The target is a transcription termination factor from Phytoplasma.

Target sequence: MKKIRNSIIIDLYQYDFYQNNIHNNDNININILKHIIKNIDLIDLIIKKNLYNYEINRLNKVDKAIIRLATFELLNKKNSHKIIINEAIELTKKYSDLNNSKQYKFNNKILHLIFEDVEKNKYKINEL

Starting antibody Fv, numbered sequentially along each chain (H: heavy, L: light; target residues have no prefix): VH: QVQLVQSGAEVKKPGASVKVSCKGSGYSFKQDIIHWVRQAPGQRLEWIGEIIPLFGVTKYNQKFKGRVTLTVDISASTAYMELSSLRSEDTAVYYCARLSGREGYPGTLDIWGQGTLVTVSS VL: DVVMTQSPLSLPVTPGEPASISCRSSQSLSEFFPNTYLNWYLQKPGQSPQLLIYGVSNRASGVPDRFSGSGSGTDFTLKISRVEAEDVGVYYCMQRSISSFTFGQGTKVEIK

This is the structural model for those sequences.
Amino acid sequence: MKKIRNSIIIDLYQYDFYQNNIHNNDNININILKHIIKNIDLIDLIIKKNLYNYEINRLNKVDKAIIRLATFELLNKKNSHKIIINEAIELTKKYSDLNNSKQYKFNNKILHLIFEDVEKNKYKINEL
Amino acid sequence: QVQLVQSGAEVKKPGASVKVSCKGSGYSFKQDIIHWVRQAPGQRLEWIGEIIPLFGVTKYNQKFKGRVTLTVDISASTAYMELSSLRSEDTAVYYCARLSGREGYPGTLDIWGQGTLVTVSS
Amino acid sequence: DVVMTQSPLSLPVTPGEPASISCRSSQSLSEFFPNTYLNWYLQKPGQSPQLLIYGVSNRASGVPDRFSGSGSGTDFTLKISRVEAEDVGVYYCMQRSISSFTFGQGTKVEIK
């Protein structure tokens, strides 16, 4: 799972630079990545709703990738929200500059808001 | 002023290696993708490869088949291109350029270093 | 790899006259991305390349209105409506495909 999440984050990060269809076949689970991209508009809508004074484009691209993956996992409901959010925070600590910032606290707060939104509103994800 | 500043010109003999540096001046490129491009005298621009600093992930033009290594020192905001087994055909100006991690022109190399002339002669 | 072919390779111009540069790709660029990543760069004498046009037709910041880009699929054009002396240099088209970045041969624009 950690290896799969790392691979997806790298591809979502690149997706934000290129705004492209999925083309990198090095991803261990290309089907998960395709599923995220198919639902990217919904995922981004949910993120935007739960960003108070922030626009989604003000997020660093790595944090945007982490939050997008976690939001999809919360929608897809294959793991508990506690596991999903914890893994997202570990990715934040690993790849975001956390020693002099509070990025993991911000990401934790937004992901808990997203979890409550997802539970309340019963969004439907598009299947592959 | 956001700039990419490269190391100075180098003269090398065939078979040697060269390592060109590219430093982000006035900013950190941690959130960017750094590309390397060269231009031999009178020739077209030629893509060498790219590195994603956050992940250390590289992609290379297959033409260079294991002769090129891209690295980065994030704390120094400096990218490096090392080209080994130099040949006279490797005489060129070597550029670094960025894809910005903070939005600008999608999918573009918007800021280029000043170039580093590498001369390979016996 | 996608091969980019420019025409002409040398373009002597008289100031005030229009100029047109063609760029053809070996494969349709619309196949790779929702957006077509076809860019134009100008390399003035002694300088590094600078971005003129991105995404086929969008002018970069500070680029004069006399520069325009057009095209789709495999055929792309850069036009300069009225060439000025500061427009001399080598113009490159560049594509981004899934696997690589490739440049055309360059078109040297010079005052005759």

All structures and binding effects here come from computation, and none has been measured.

Q: H:Phe55 rests against the target's Ile9, Ile10, Tyr13 and Tyr95. What follows from mutating H:phenylalanine 55 to arginine?

A: A large predicted loss against the parent, the best design so far. The mutant cannot be placed reliably on the target, perhaps because this hydrophobic patch is a poor home for a charge.

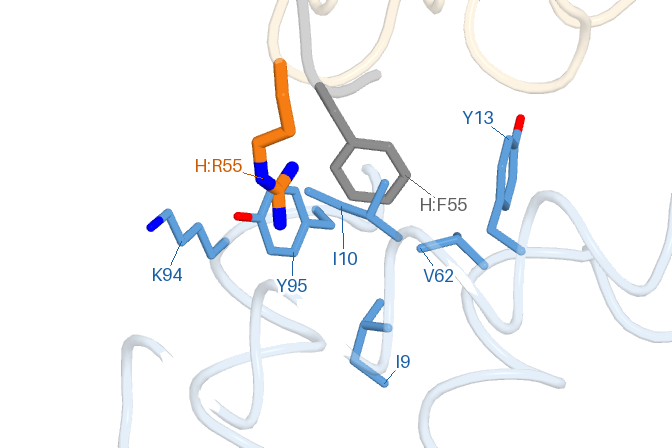
H:phenylalanine 55 to arginine, laid onto the parent's pose near Ile9, Ile10, Tyr13 and Tyr95, with the old side chain gray, the new orange and target residues blue. Only one of the repeated predictions is pictured each time, with dashes for its possible hydrogen bonds; only those that persist from model to model count as bonds in the text.

Q: H:Asp32 only grazes Tyr13 and Phe17. How does H:aspartate 32 to asparagine fare?

A: It scores about level with the parent, which is retained. H:Asn32 still brushes Tyr13, and the negative charge seems to contribute little.

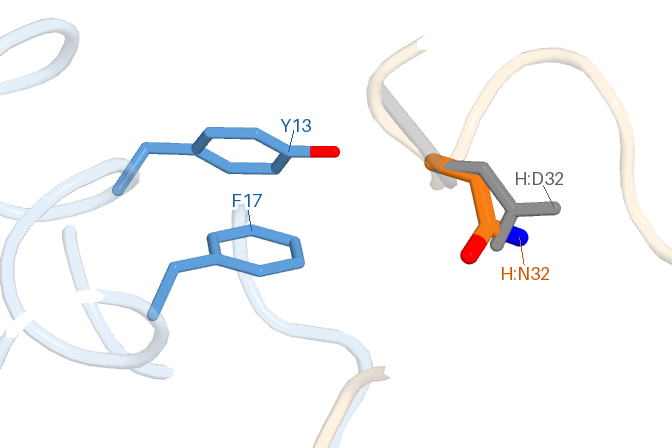
H:aspartate 32 to asparagine, beside Tyr13 and Phe17.

Q: H:Asp32 skims Tyr13 and Phe17, H:Leu54 meets Tyr13 and Val62, L:Tyr37 hydrogen-bonds to the Tyr18 backbone, and L:Ile98 lies against His23. What if a mutant combines H:aspartate 32 to alanine, H:leucine 54 to tyrosine, L:tyrosine 37 to methionine and L:isoleucine 98 to asparagine?

A: The result is roughly a tie, so the parent stays. H:Ala32 makes a backbone hydrogen bond to Tyr13, and H:Tyr54 keeps leucine's partners. L:Met37 replaces the Tyr18 bond with packing, while L:Asn98 hardly reaches His23. Nearby, H:Gln31 gains bonds to Asn60 and the Lys61 backbone. Gains and losses may cancel.

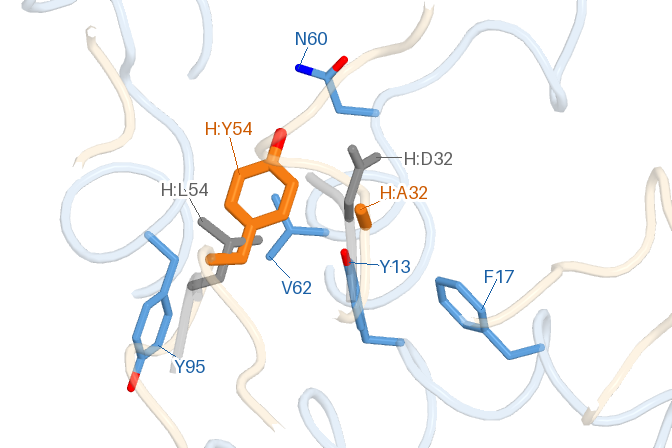
H:leucine 54 to tyrosine and H:aspartate 32 to alanine, with Tyr13, Phe17 and Val62.

Q: H:Leu54 sits against Tyr13 and Val62. What does H:leucine 54 to arginine do?

A: It scores below the parent. Arginine leaves Tyr13, contacts Val62, Tyr95 and Leu98, and hydrogen-bonds to the Tyr95 backbone. That bond probably fails to repay the cost of putting a charge among nonpolar groups.

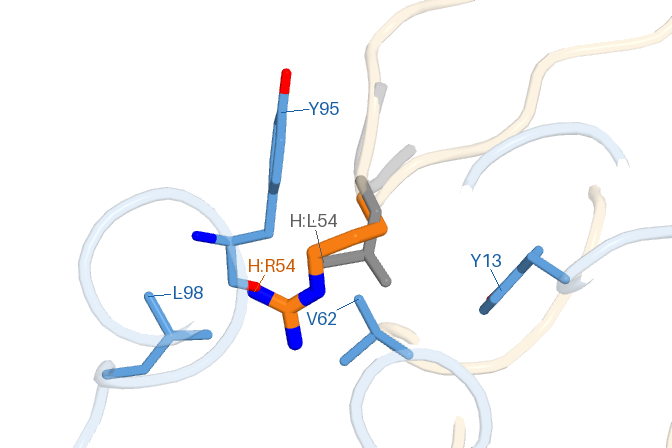
H:leucine 54 to arginine, among Tyr13, Val62, Tyr95 and Leu98.

Q: H:Asp32 lightly touches Tyr13 and Phe17. What about H:aspartate 32 to lysine?

A: This is a predicted loss. H:Lys32 lies near Lys61, and elsewhere H:Arg102 gains contacts with Tyr15 and Asp16 while L:Ile98 loses His23. Since neutral asparagine is tolerated, repulsion from Lys61 is a likelier cause than removal of the acid.

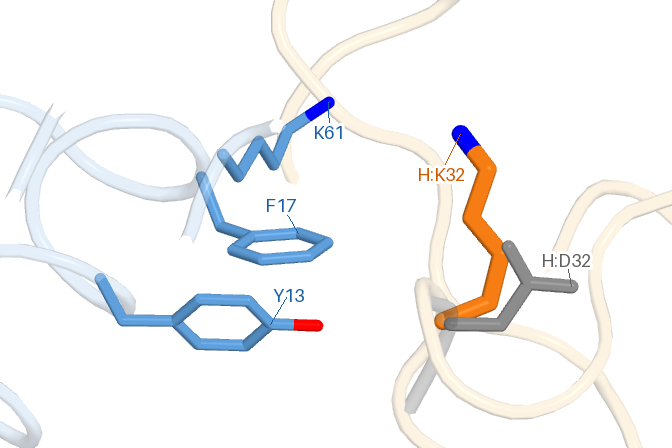
H:aspartate 32 to lysine, with Tyr13, Phe17 and Lys61.

Q: H:Leu54 contacts Tyr13 and Val62, H:Val57 meets Ile10, H:Leu99 lies against Phe17 and Tyr18, and L:Ile98 touches His23. How do H:leucine 54 to isoleucine, H:valine 57 to threonine, H:leucine 99 to asparagine and L:isoleucine 98 to proline fare together?

A: The mutant scores below the parent. H:Ile54 contacts Val62 and Tyr95, but H:Thr57 only skims Ile10, H:Asn99 keeps just Phe17, and L:Pro98 has no lasting partner. Thinner hydrophobic packing is a plausible cause, though no single mutation can be blamed.

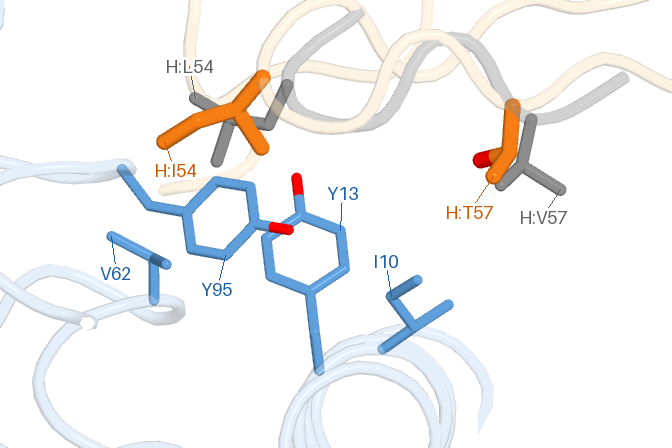
H:leucine 54 to isoleucine and H:valine 57 to threonine, with Ile10, Tyr13, Val62 and Tyr95.

Q: H:Gln31 bonds through its backbone to Tyr13, H:Leu54 meets Tyr13 and Val62, L:Pro34 touches Asn20, and L:Arg96 lies against Tyr18 and bonds to its backbone. What comes of H:glutamine 31 to leucine, H:leucine 54 to tyrosine, L:proline 34 to glutamine and L:arginine 96 to valine?

A: Together they score far below the parent, and there is no trustworthy bound structure to explain why. Valine cannot supply arginine's side-chain hydrogen bond, which may contribute.

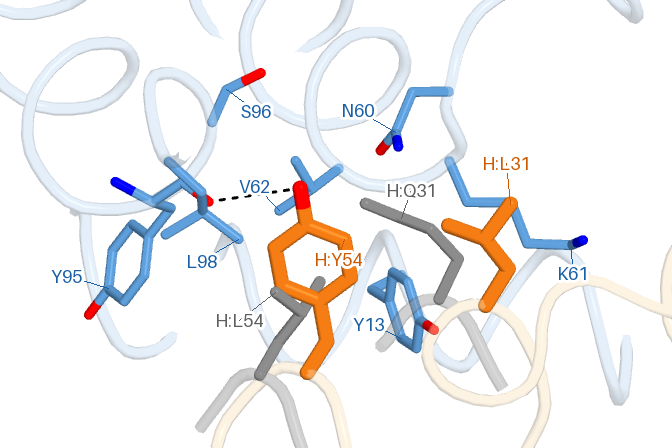
H:leucine 54 to tyrosine and H:glutamine 31 to leucine, near Tyr13, Asn60, Val62 and Tyr95.

Q: H:Phe55 nestles among Ile9, Ile10, Tyr13 and Tyr95. What is the effect of H:phenylalanine 55 to tyrosine?

A: The predicted loss is large, and the mutant's placement is uncertain. Tyrosine adds only a hydroxyl, so the site may lack room or a partner for a polar group, consistent with the arginine result.

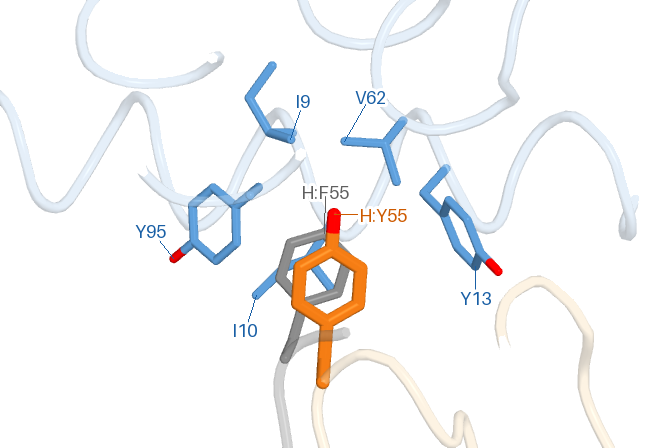
H:phenylalanine 55 to tyrosine, among Ile9, Ile10, Tyr13, Val62 and Tyr95.

Q: L:Ile98 leans on His23. How does L:isoleucine 98 to arginine compare?

A: It scores above the parent and is carried forward. L:Arg98 makes no persistent contact with the target, so the contacts leave this gain unexplained.

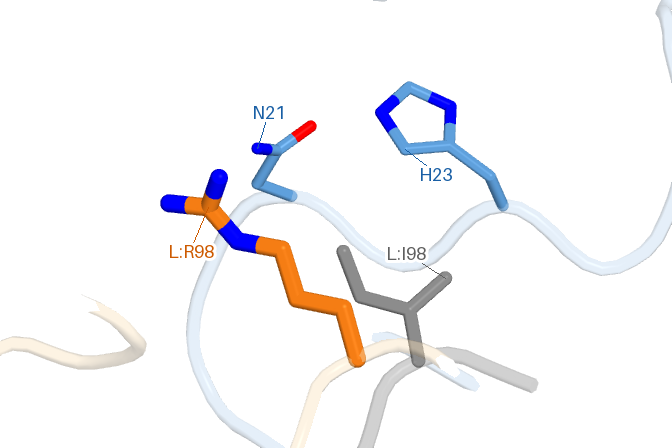
L:isoleucine 98 to arginine, near Asn21 and His23.

Q: In this parent, H:Leu54 rests on Val62. What does H:leucine 54 to isoleucine do alone?

A: It brings a predicted gain and joins the parent. H:Ile54 reaches Tyr13 and Tyr95 as well as Val62, suggesting that branching nearer the backbone fits this hydrophobic surface better. The same mutation appeared in a losing combination, which shows how a group can hide a useful member.

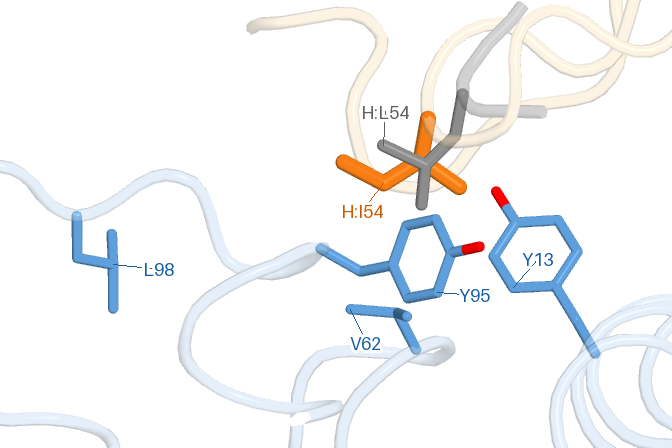
H:leucine 54 to isoleucine, with Tyr13, Val62 and Tyr95.

Q: H:Gln31 now hydrogen-bonds with Tyr13, Asn60 and Lys61, the H:Asp32 backbone with Tyr13, and H:Glu103 with Asn57, while H:Asp110 has no stable target partner. What follows from H:glutamine 31 to asparagine, H:aspartate 32 to serine, H:glutamate 103 to lysine and H:aspartate 110 to serine?

A: This mutant scores above the parent, and all four mutations are kept. H:Asn31 loses the Tyr13 bond but holds Asn60 and the Lys61 backbone, packing against both residues. H:Ser32 keeps its backbone bond, H:Lys103 just brushes Asn57, and H:Ser110 remains unengaged. A snugger fit at H:Asn31 or the removal of three acids might help, but these effects are not separated.

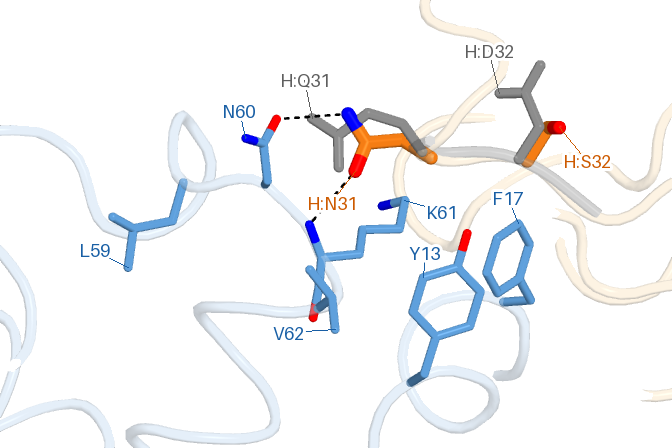
H:glutamine 31 to asparagine and H:aspartate 32 to serine, with Tyr13, Asn60 and Lys61.

Q: H:Ile54 now contacts Tyr13 and Val62. What about H:isoleucine 54 to tryptophan?

A: It scores far below the parent. Tryptophan spreads over Asn60, Val62, Tyr95 and Ser96 and bonds to the Tyr95 backbone, yet it leaves Tyr13, and H:Arg102 loses Phe17. The ring may be too bulky for isoleucine's niche.

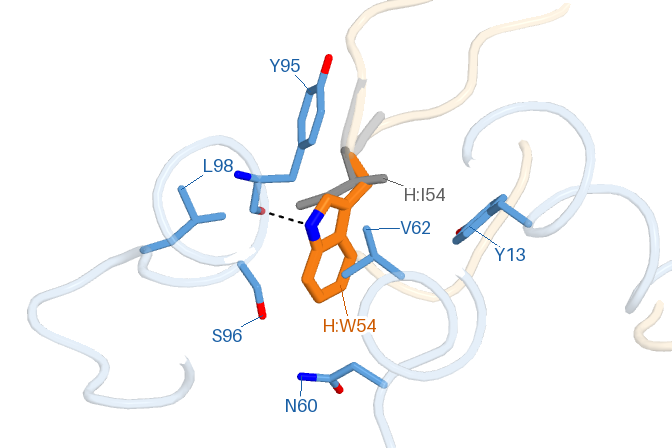
H:isoleucine 54 to tryptophan, with Tyr13, Asn60, Val62, Tyr95 and Ser96.

Q: H:Asn31 holds Asn60 and Lys61, H:Leu99 meets Phe17 and Tyr18, L:Phe33 covers Asn21 and His23, and L:Asn35 touches Gln19. How do H:asparagine 31 to tyrosine, H:leucine 99 to asparagine, L:phenylalanine 33 to leucine and L:asparagine 35 to glycine fare?

A: They give a large predicted loss. H:Tyr31 bonds with Tyr13 and Asn60 but releases Lys61, H:Asn99 loses Tyr18, L:Leu33 only grazes Asn20 and Asn21, and L:Gly35 loses Gln19. Weaker packing along the target loop from Tyr18 to His23 may outweigh new contacts, such as a bond from H:Glu50 to Tyr18.

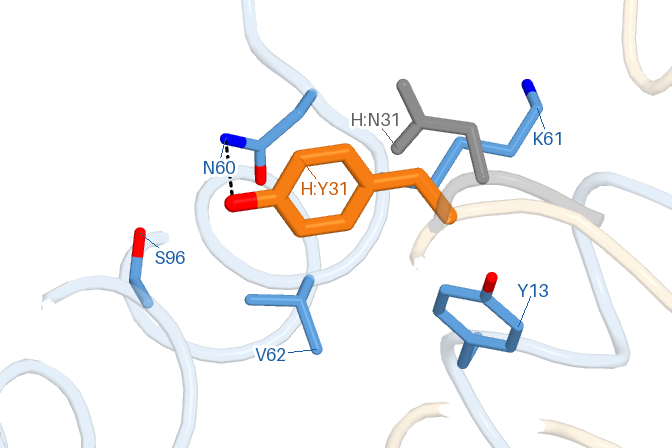
H:asparagine 31 to tyrosine, with Tyr13, Asn60, Lys61 and Val62.

Q: H:Lys30 hydrogen-bonds through its backbone to Tyr13. What does H:lysine 30 to valine do?

A: The prediction is essentially unchanged, and the parent stands. Valine makes the same backbone bond, so the side chain probably matters little.

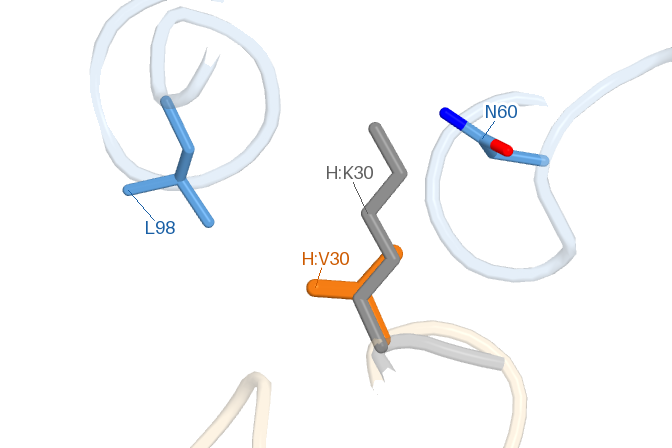
H:lysine 30 to valine, near Asn60 and Leu98.

The best design carries L:Arg98, H:Ile54, H:Asn31, H:Ser32, H:Lys103 and H:Ser110. It scores far above the start, with a confidently predicted interface.

Final sequence: VH: QVQLVQSGAEVKKPGASVKVSCKGSGYSFKNSIIHWVRQAPGQRLEWIGEIIPIFGVTKYNQKFKGRVTLTVDISASTAYMELSSLRSEDTAVYYCARLSGRKGYPGTLSIWGQGTLVTVSS VL: DVVMTQSPLSLPVTPGEPASISCRSSQSLSEFFPNTYLNWYLQKPGQSPQLLIYGVSNRASGVPDRFSGSGSGTDFTLKISRVEAEDVGVYYCMQRSRSSFTFGQGTKVEIK

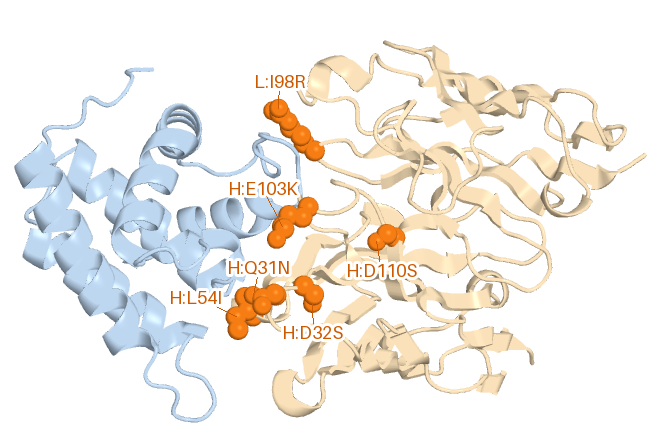
The final complex, with the target pale blue, the binder pale orange and side chains that differ from the start as orange spheres.

The predictions favor a closely fitted nonpolar pair on the helical patch formed by Ile9, Ile10, Tyr13, Val62 and Tyr95: phenylalanine at H:55 and isoleucine at H:54. Beside it, the best design uses small neutral polar residues, with H:Asn31 bonding to Asn60 and Lys61 and the H:Ser32 backbone to Tyr13, though both arrive in a group that also removes acids at H:103 and H:110. Arginine at L:98 is favored without a clear structural reason.

Around Phe17, Tyr18 and the following loop, the modelled interface rests on nonpolar packing by H:Leu99 and L:Phe33 and hydrogen bonds from H:Arg102, L:Tyr37 and L:Arg96. None of these is tested alone, but combinations that strip packing here generally score below their parents. The clearest things the predictions disfavor are arginine or even tyrosine at H:55, arginine or tryptophan at H:54, and lysine at H:32, beside the target's Lys61.